User: The target is a polymerase beta nucleotidyltransferase domain-containing protein from the Patescibacteria group: MTDINQIVKNLKKYKPEKIILFGSHAWGKPNASSDVDILVVKKSKLSRRIRTAQAEKFLGALPYPVDVFVYTPGEIERRKELGDFFINLILKKGQVIYERR

The starting binder is a nanobody: QVQLQESGGGLVQPGGSLRLSCAASGFTFSSYGMSWVRQAPGEGREWVSYIKRGGGTKYYADSVKGRFTIARDNVKNTLYLLMDSLKSDDTAVYYCARQRPGFIFGYGPEDLDVWGQGTQVTVSS

A model of the two together, with the target as the first chain:
């Protein structure tokens, strides 16, 4: 069983700016095998690969699959400028499950 | 060695159909999202379609929605693009490309790390 509160509890330790739930668990019809799709917005000068590894370490072992992606605020703005429709879809229809402040 | 090889392009009349194939080798195909991207003469690259690694989630650019179908066969390590109701505006080189790990989507050069050499599609009356 998917536990969004546990995901937020674990990822808060990473100190992100924002956590957004997207995909089937936010705007679709999830089933038992559906991944939980998570966008983490985190200020960082580290590469996306390293940021993803850090977030996965904080998530830990969960009894359901989680796809986590870590973008910086600057990367989010760049994707919007490029017209990336999927980033725009996440920002419009995604569920903000945590926001710092 | 990681490779993608497109095939199935050609010359077709408006309203016609083509099926593009993309053979993948050198990596675990079933573990990656895949995109089709096209480039018309003198234009930048335009994202066409994306399919998630499991094949259940698909997205299309508005310009092709309802006319094109993306599909994958994870047993044969092959990506497909079925193109129906072709228009002259669809004339381009079509590339298959692999989603870069860590990116949410496979939109363009930053988030696609392996590209095929492309196959020419020409729609002319």
């Amino acid at each position: 069983m998917t536990d969004i509160n546990q995901i937020v509890k674990n990822l808060k330790k990473y100190k992100p700016e924002k956590i957004i739930l997207f995909g089937s668990h936010a705007w679709g019809k999830p089933n038992a095998s559906s991944d939980v799709d998570i966008l983490v917005v985190k200020k960082s000068k580290l590469s996306r690969r390293i940021r993803t590894a850090q977030a996965e370490k904080f998530l830990g072992a969960l009894p359901y699959p989680v796809d986590v992606f870590v973008y910086t605020p600057g990367e989010i703005e760049r994707r919007k400028e490029l017209g990336d429709f999927f980033i725009n879809l996440i920002l419009k229809k995604g569920q903000v499950i945590y926001e710092r402040r | 060695q990681v490779q993608l090889q497109e095939s199935g392009g050609g010359l077709v009349q408006p309203g016609g159909s083509l099926r593009l194939s993309c053979a993948a080798s050198g990596f675990t195909f079933s573990s990656y999202g895949m995109s089709w991207v096209r480039q018309a003469p003198g234009e930048g690259r335009e994202w066409v379609s994306y399919i998630k690694r499991g094949g259940g989630t698909k997205y299309y650019a508005d310009s092709v929605k309802g006319r094109f179908t993306i599909a994958r066969d994870n047993v044969k390590n092959t990506l497909y693009l079925l193109m129906d109701s072709l228009k002259s505006d669809d004339t381009a080189v079509y590339y298959c490309a692999r989603q870069r790990p860590g990116f949410i989507f496979g939109y363009g050069p930053e988030d696609l790390d392996v590209w095929g050499q492309g196959t020419q599609v020409t729609v002319s009356s």

Where do they meet?

Model: With each chain numbered sequentially, not by an antibody scheme, the binder's CDR2 faces the target's acidic Asp35, Asp37 and Asp67. CDR3 covers a hydrophobic target patch around Phe69, Tyr71 and Phe86 and reaches Arg48, Arg78 and Arg79. All structures and outcomes here are computed, not measured.

User: Binder Glu110 forms salt bridges with target Arg78 and Arg79. What happens to binding with E110W?

Model: Predicted binding decreases. Tryptophan only grazes Arg79, and its bulk probably cannot replace the lost charge pairing.

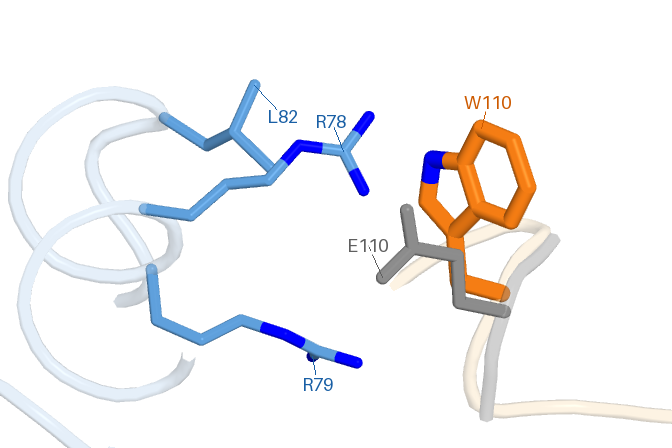
E110W beside target Arg78 and Arg79, with the old side chain gray, the new one orange and target residues blue. Dashes in these pictures mark polar contacts in a single prediction; the description keeps to bonds found in a majority of the models.

User: Binder Phe105 rests against target Phe85 and Phe86. Does binding get worse or better with F105I?

Model: Worse, the predictions say. Isoleucine keeps only Phe86, suggesting that a ring spans this aromatic pair better.

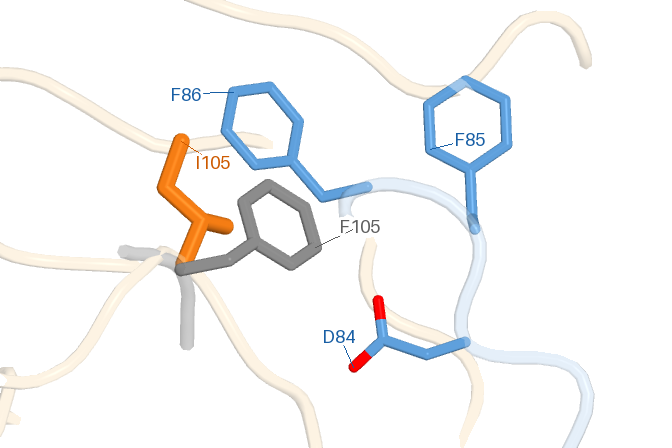
F105I with target Phe85 and Phe86.

User: Binder Gly108 has no stable target contact. Say whether G108L raises binding.

Model: It does in the model, and this becomes the current lead. Leucine lies against target Arg79, probably adding nonpolar contact along the arginine's stem.

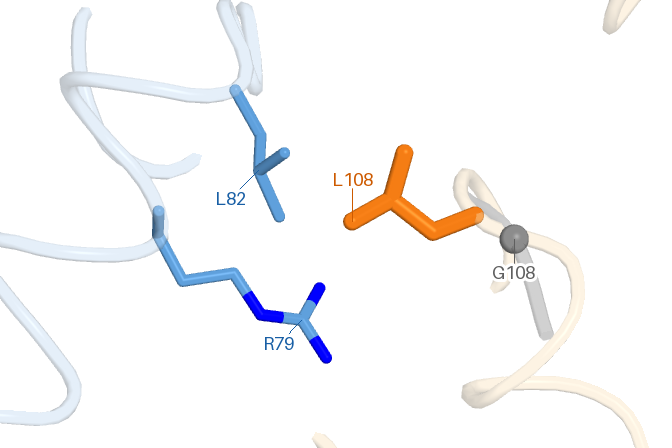
G108L with target Arg79 and Leu82.

User: Binder Gly102 skims target Arg48, Phe69 and Tyr71, while binder Phe103 leans on Arg48. Does G102L+F103Q make a weaker binder?

Model: Yes, it is predicted to be weaker. Leucine reaches target Arg48, Arg49 and Thr52, but glutamine makes only glancing contacts, and binder Leu108 leaves target Arg79. Losing the ring may outweigh the gain, though neither substitution is isolated.

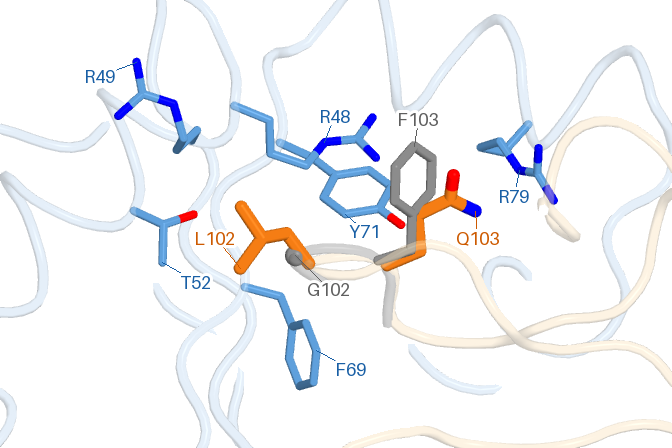
G102L+F103Q with target Arg48, Arg49 and Thr52.

User: Binder Lys52 and Arg53 both pair with target Asp35 and Asp67, and the lysine also with Asp37. What happens with K52S+R53K?

Model: Predicted binding falls sharply. Serine hydrogen-bonds to Asp35, and the new lysine bridges only to Asp67. The acidic cluster seems to favor the fuller network of positive charge.

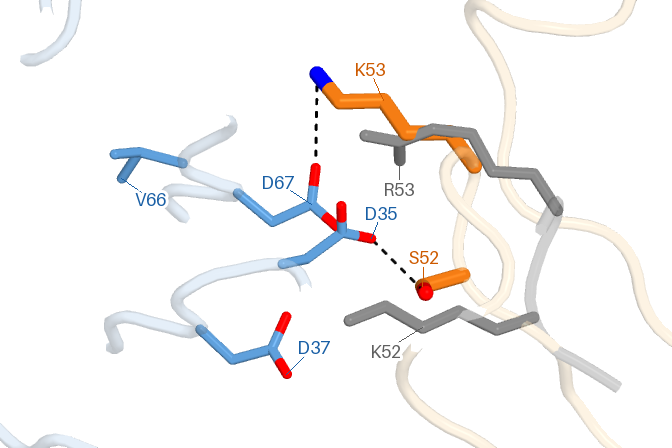
K52S+R53K with target Asp35, Asp37 and Asp67.

User: Binder Tyr107 contacts target Asp84 and Phe85, and binder Glu110 still pairs with the two arginines. Is Y107F+E110V worse or better?

Model: Far worse, as modelled. Phenylalanine keeps only Phe85, and valine just brushes target Arg79. The lost salt bridges probably matter, as in the first round, but the missing hydroxyl may contribute.

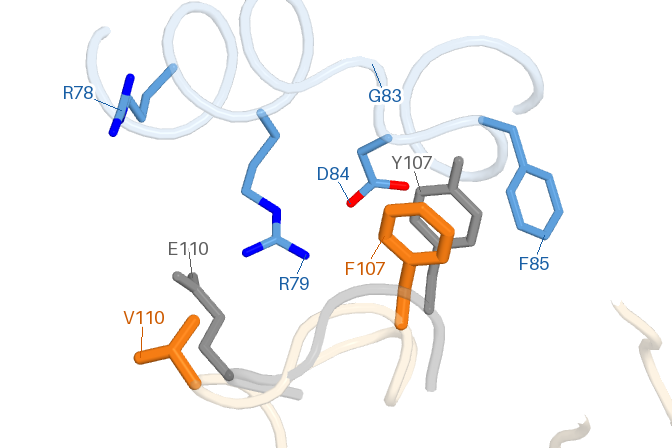
Y107F+E110V with target Arg78, Arg79, Asp84 and Phe85.

User: Binder Gly102 makes only faint contact with target Arg48, Phe69 and Tyr71. Say whether G102Y raises binding.

Model: It does, by prediction, and joins G108L in the current lead. Tyrosine settles against target Arg48, Arg49 and Thr52, plausibly because aromatic rings suit arginine's flat, charged end.

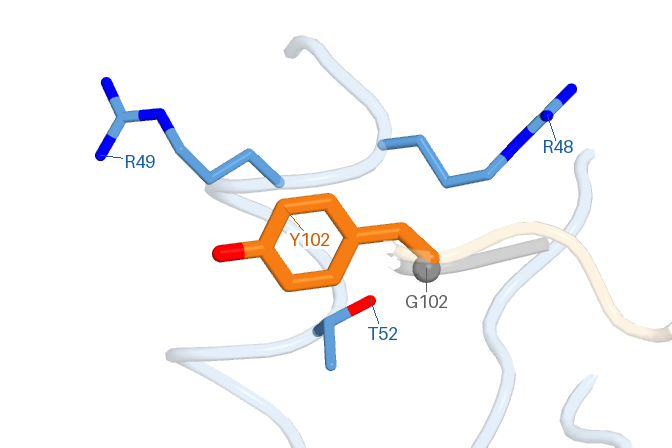
G102Y with target Arg48, Arg49 and Thr52.

User: Binder Ile104 nestles among target Phe22, Leu39, Phe69, Tyr71, Phe86 and Ile90, with a backbone hydrogen bond to Tyr71. Does I104P weaken binding?

Model: Yes, weaker binding is expected. Proline keeps only Phe69, Tyr71 and Phe86, and the hydrogen bond disappears. Its short reach and lack of a backbone NH are likely causes.

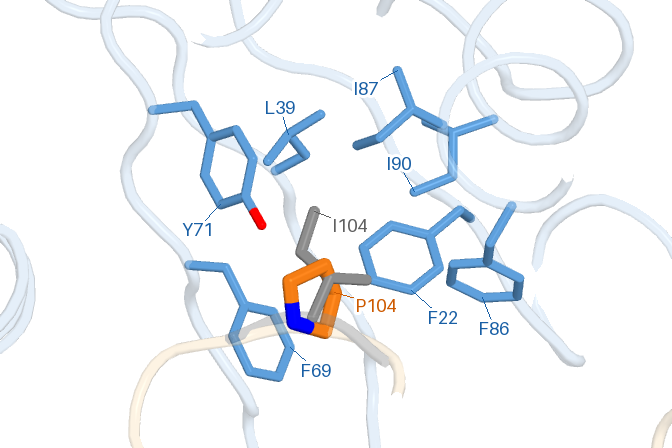
I104P with target Phe22, Phe69, Tyr71 and Phe86.

User: Back at binder Phe105, against target Phe85 and Phe86, what happens with F105Y?

Model: Computed binding decreases. Tyrosine trades target Phe85 for Phe22, and binder Ile104 loses target Phe86. The hydroxyl may fit poorly in these hydrophobic surroundings.

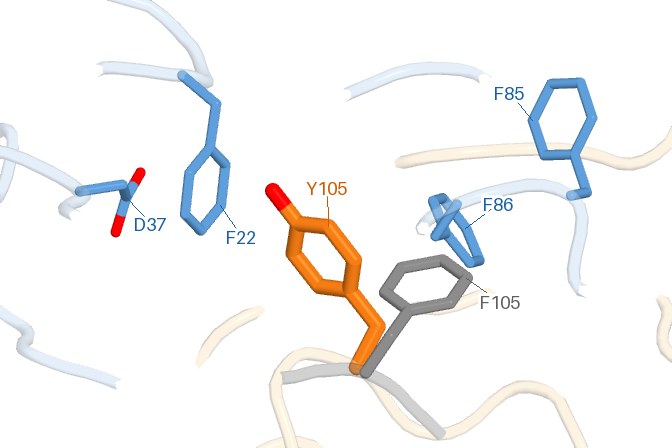
F105Y with target Phe22, Phe85 and Phe86.

User: Binder Tyr59 touches target Phe86, and binder Leu108 now touches target Arg79 and Leu82. Is binding worse or better with Y59F+L108N?

Model: Much worse, according to the predictions. Phenylalanine contacts target Phe85 and Phe86, while asparagine hardly reaches either of leucine's partners. Lost packing is a plausible cause, but this round cannot separate the substitutions.

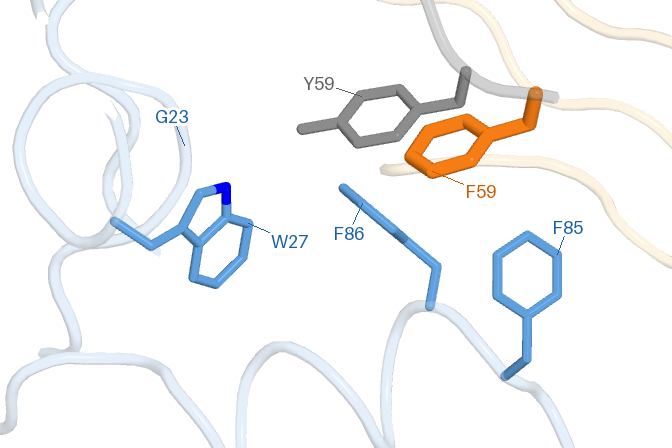
Y59F with target Trp27, Phe85 and Phe86.

User: Binder Tyr102 covers target Arg48, Arg49 and Thr52, and binder Ile104 fills its hydrophobic pocket. Say whether Y102G+I104P raises binding.

Model: It doesn't; it greatly lowers predicted binding. Glycine makes only slight contact, and proline holds just target Phe69 and Tyr71. Earlier rounds disfavor each residue separately, so the costs appear to accumulate.

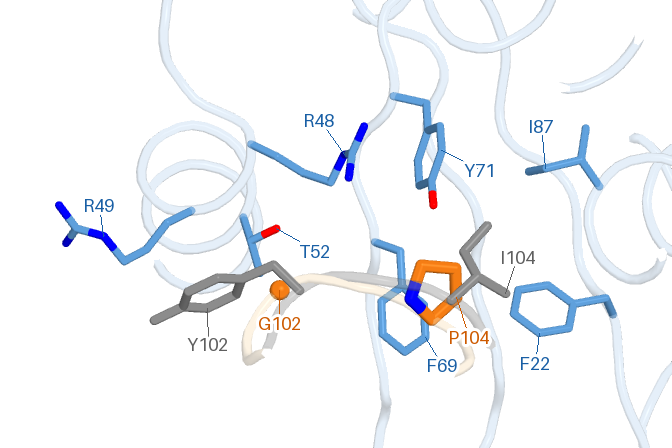
Y102G+I104P with target Arg48, Thr52, Phe69 and Tyr71.

User: With binder Leu108 lying on target Arg79 and Leu82, does L108R make a weaker binder?

Model: Yes, weaker in the model. Arginine keeps Leu82 but loses Arg79, possibly through repulsion between positive charges.

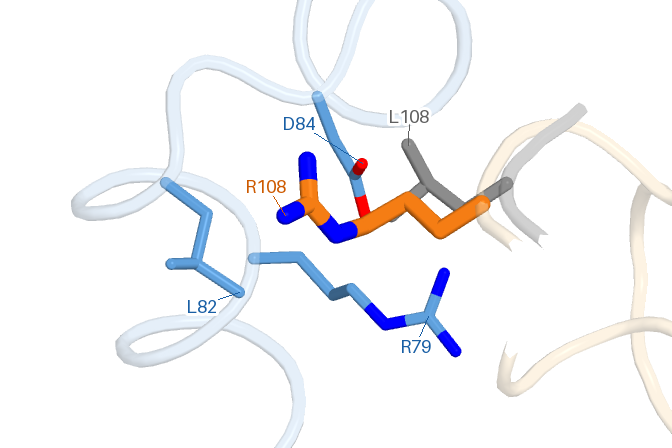
L108R with target Arg79 and Leu82.

User: Binder Ile104 spans the target pocket from Phe22 to Ile90. What happens with I104W?

Model: Expected binding drops steeply. Tryptophan keeps the backbone hydrogen bond and adds target Ile76 and Ile87 but loses Phe22, while binder Leu108 loses target Leu82. These contacts don't explain so large a drop; crowding is one possibility.

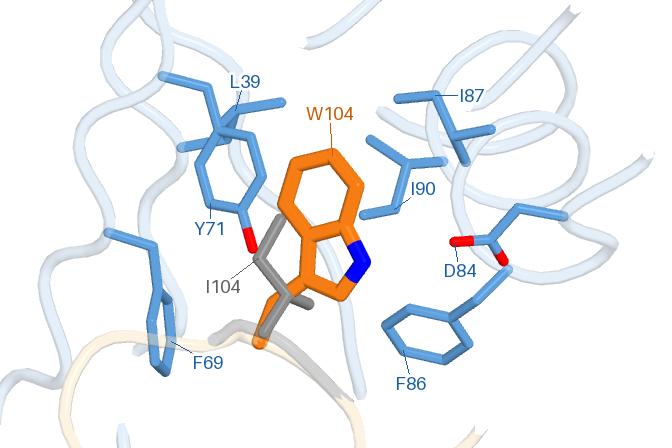
I104W with target Phe69, Tyr71, Phe86 and Ile87.

User: Binder Tyr102 sits against target Arg48, Arg49 and Thr52. Is Y102I worse or better?

Model: Worse, by prediction. Isoleucine retains both arginines but misses Thr52, so the ring's reach and flat face probably help.

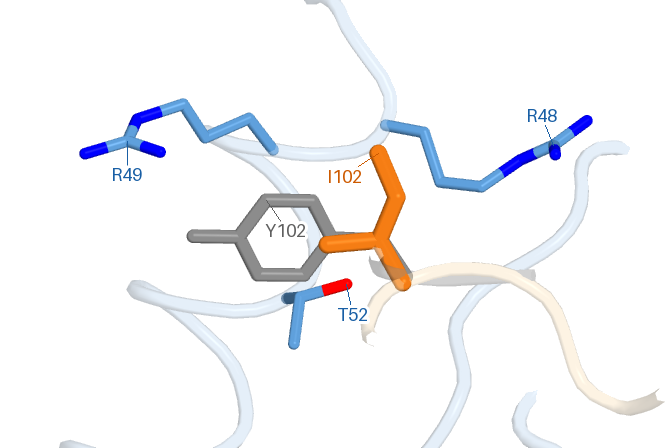
Y102I with target Arg48, Arg49 and Thr52.

User: Binder Leu108 still contacts target Arg79 and Leu82. Say whether L108Y raises binding.

Model: It doesn't; modelled binding is lower. Tyrosine touches target Leu82 and Asp84 and hydrogen-bonds to the Leu82 backbone. However, it gives up Arg79, and binder Tyr107 loses Asp84, which may outweigh the new bond.

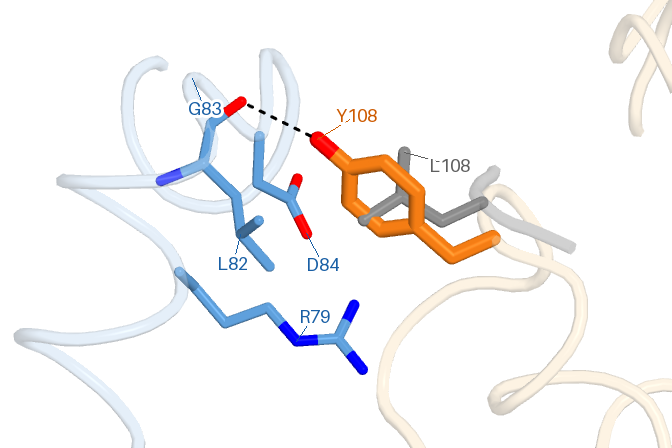
L108Y with target Arg79, Leu82 and Asp84.

User: Binder Thr57 has no lasting target contact, while binder Ile104 holds its pocket and its bond to target Tyr71. Does T57E+I104P weaken binding?

Model: Not weaker; it is predicted to be stronger, in fact, and the pair enters the current lead. Glutamate meets target Gly23 and Ser24, hydrogen-bonding to the serine's side chain and backbone despite the like charge of target Asp37 nearby. Proline touches target Phe22, Phe69 and Tyr71. Binder Tyr59 gains a hydrogen bond to target Trp27, while binder Lys52 loses its bridges to target Asp35 and Asp67. Since I104P alone hurts the same lead, the gain points to T57E, probably through the new hydrogen bonds.

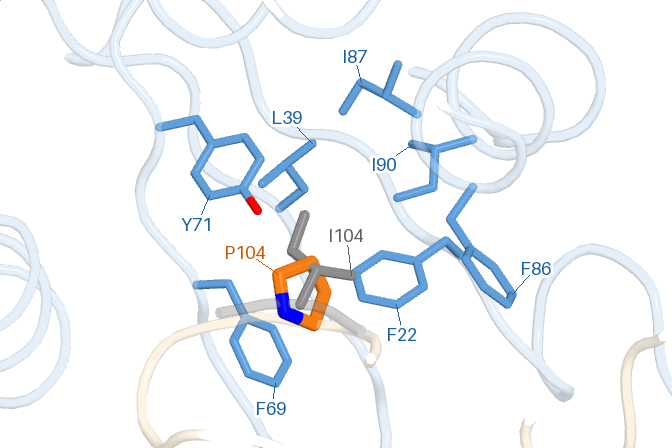
I104P with target Phe22, Phe69 and Tyr71.

User: Which design comes out best overall?

Model: The one carrying T57E+G102Y+I104P+G108L, predicted to bind far better than the start: QVQLQESGGGLVQPGGSLRLSCAASGFTFSSYGMSWVRQAPGEGREWVSYIKRGGGEKYYADSVKGRFTIARDNVKNTLYLLMDSLKSDDTAVYYCARQRPYFPFGYLPEDLDVWGQGTQVTVSS

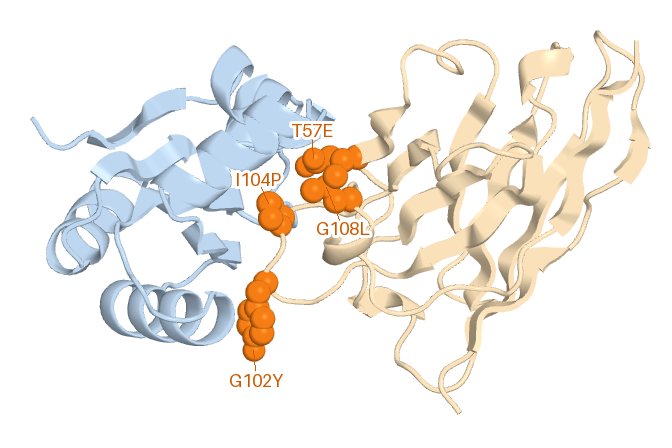
The final complex, with the target pale blue, the binder pale orange and the substituted side chains as orange spheres.

User: What does this target want from a binder?

Model: The predictions favor a hydrophobic center flanked by complementary charges. On the binder, that means Lys52 and Arg53 facing the target's aspartates, Glu110 facing target Arg78 and Arg79, and Phe105 on the aromatic patch. They also favor filling out the edges, with glutamate at binder position 57 to hydrogen-bond to target Ser24, tyrosine at 102 against target Arg48, Arg49 and Thr52, and leucine at 108 against target Arg79.

At binder position 104, isoleucine beats proline in direct comparison, although the best design carries proline; Glu57 with Ile104 remains untested. The predictions argue against removing the charged anchors, putting tryptophan at 104, swapping Phe105 for isoleucine or tyrosine, and placing arginine or tyrosine at 108.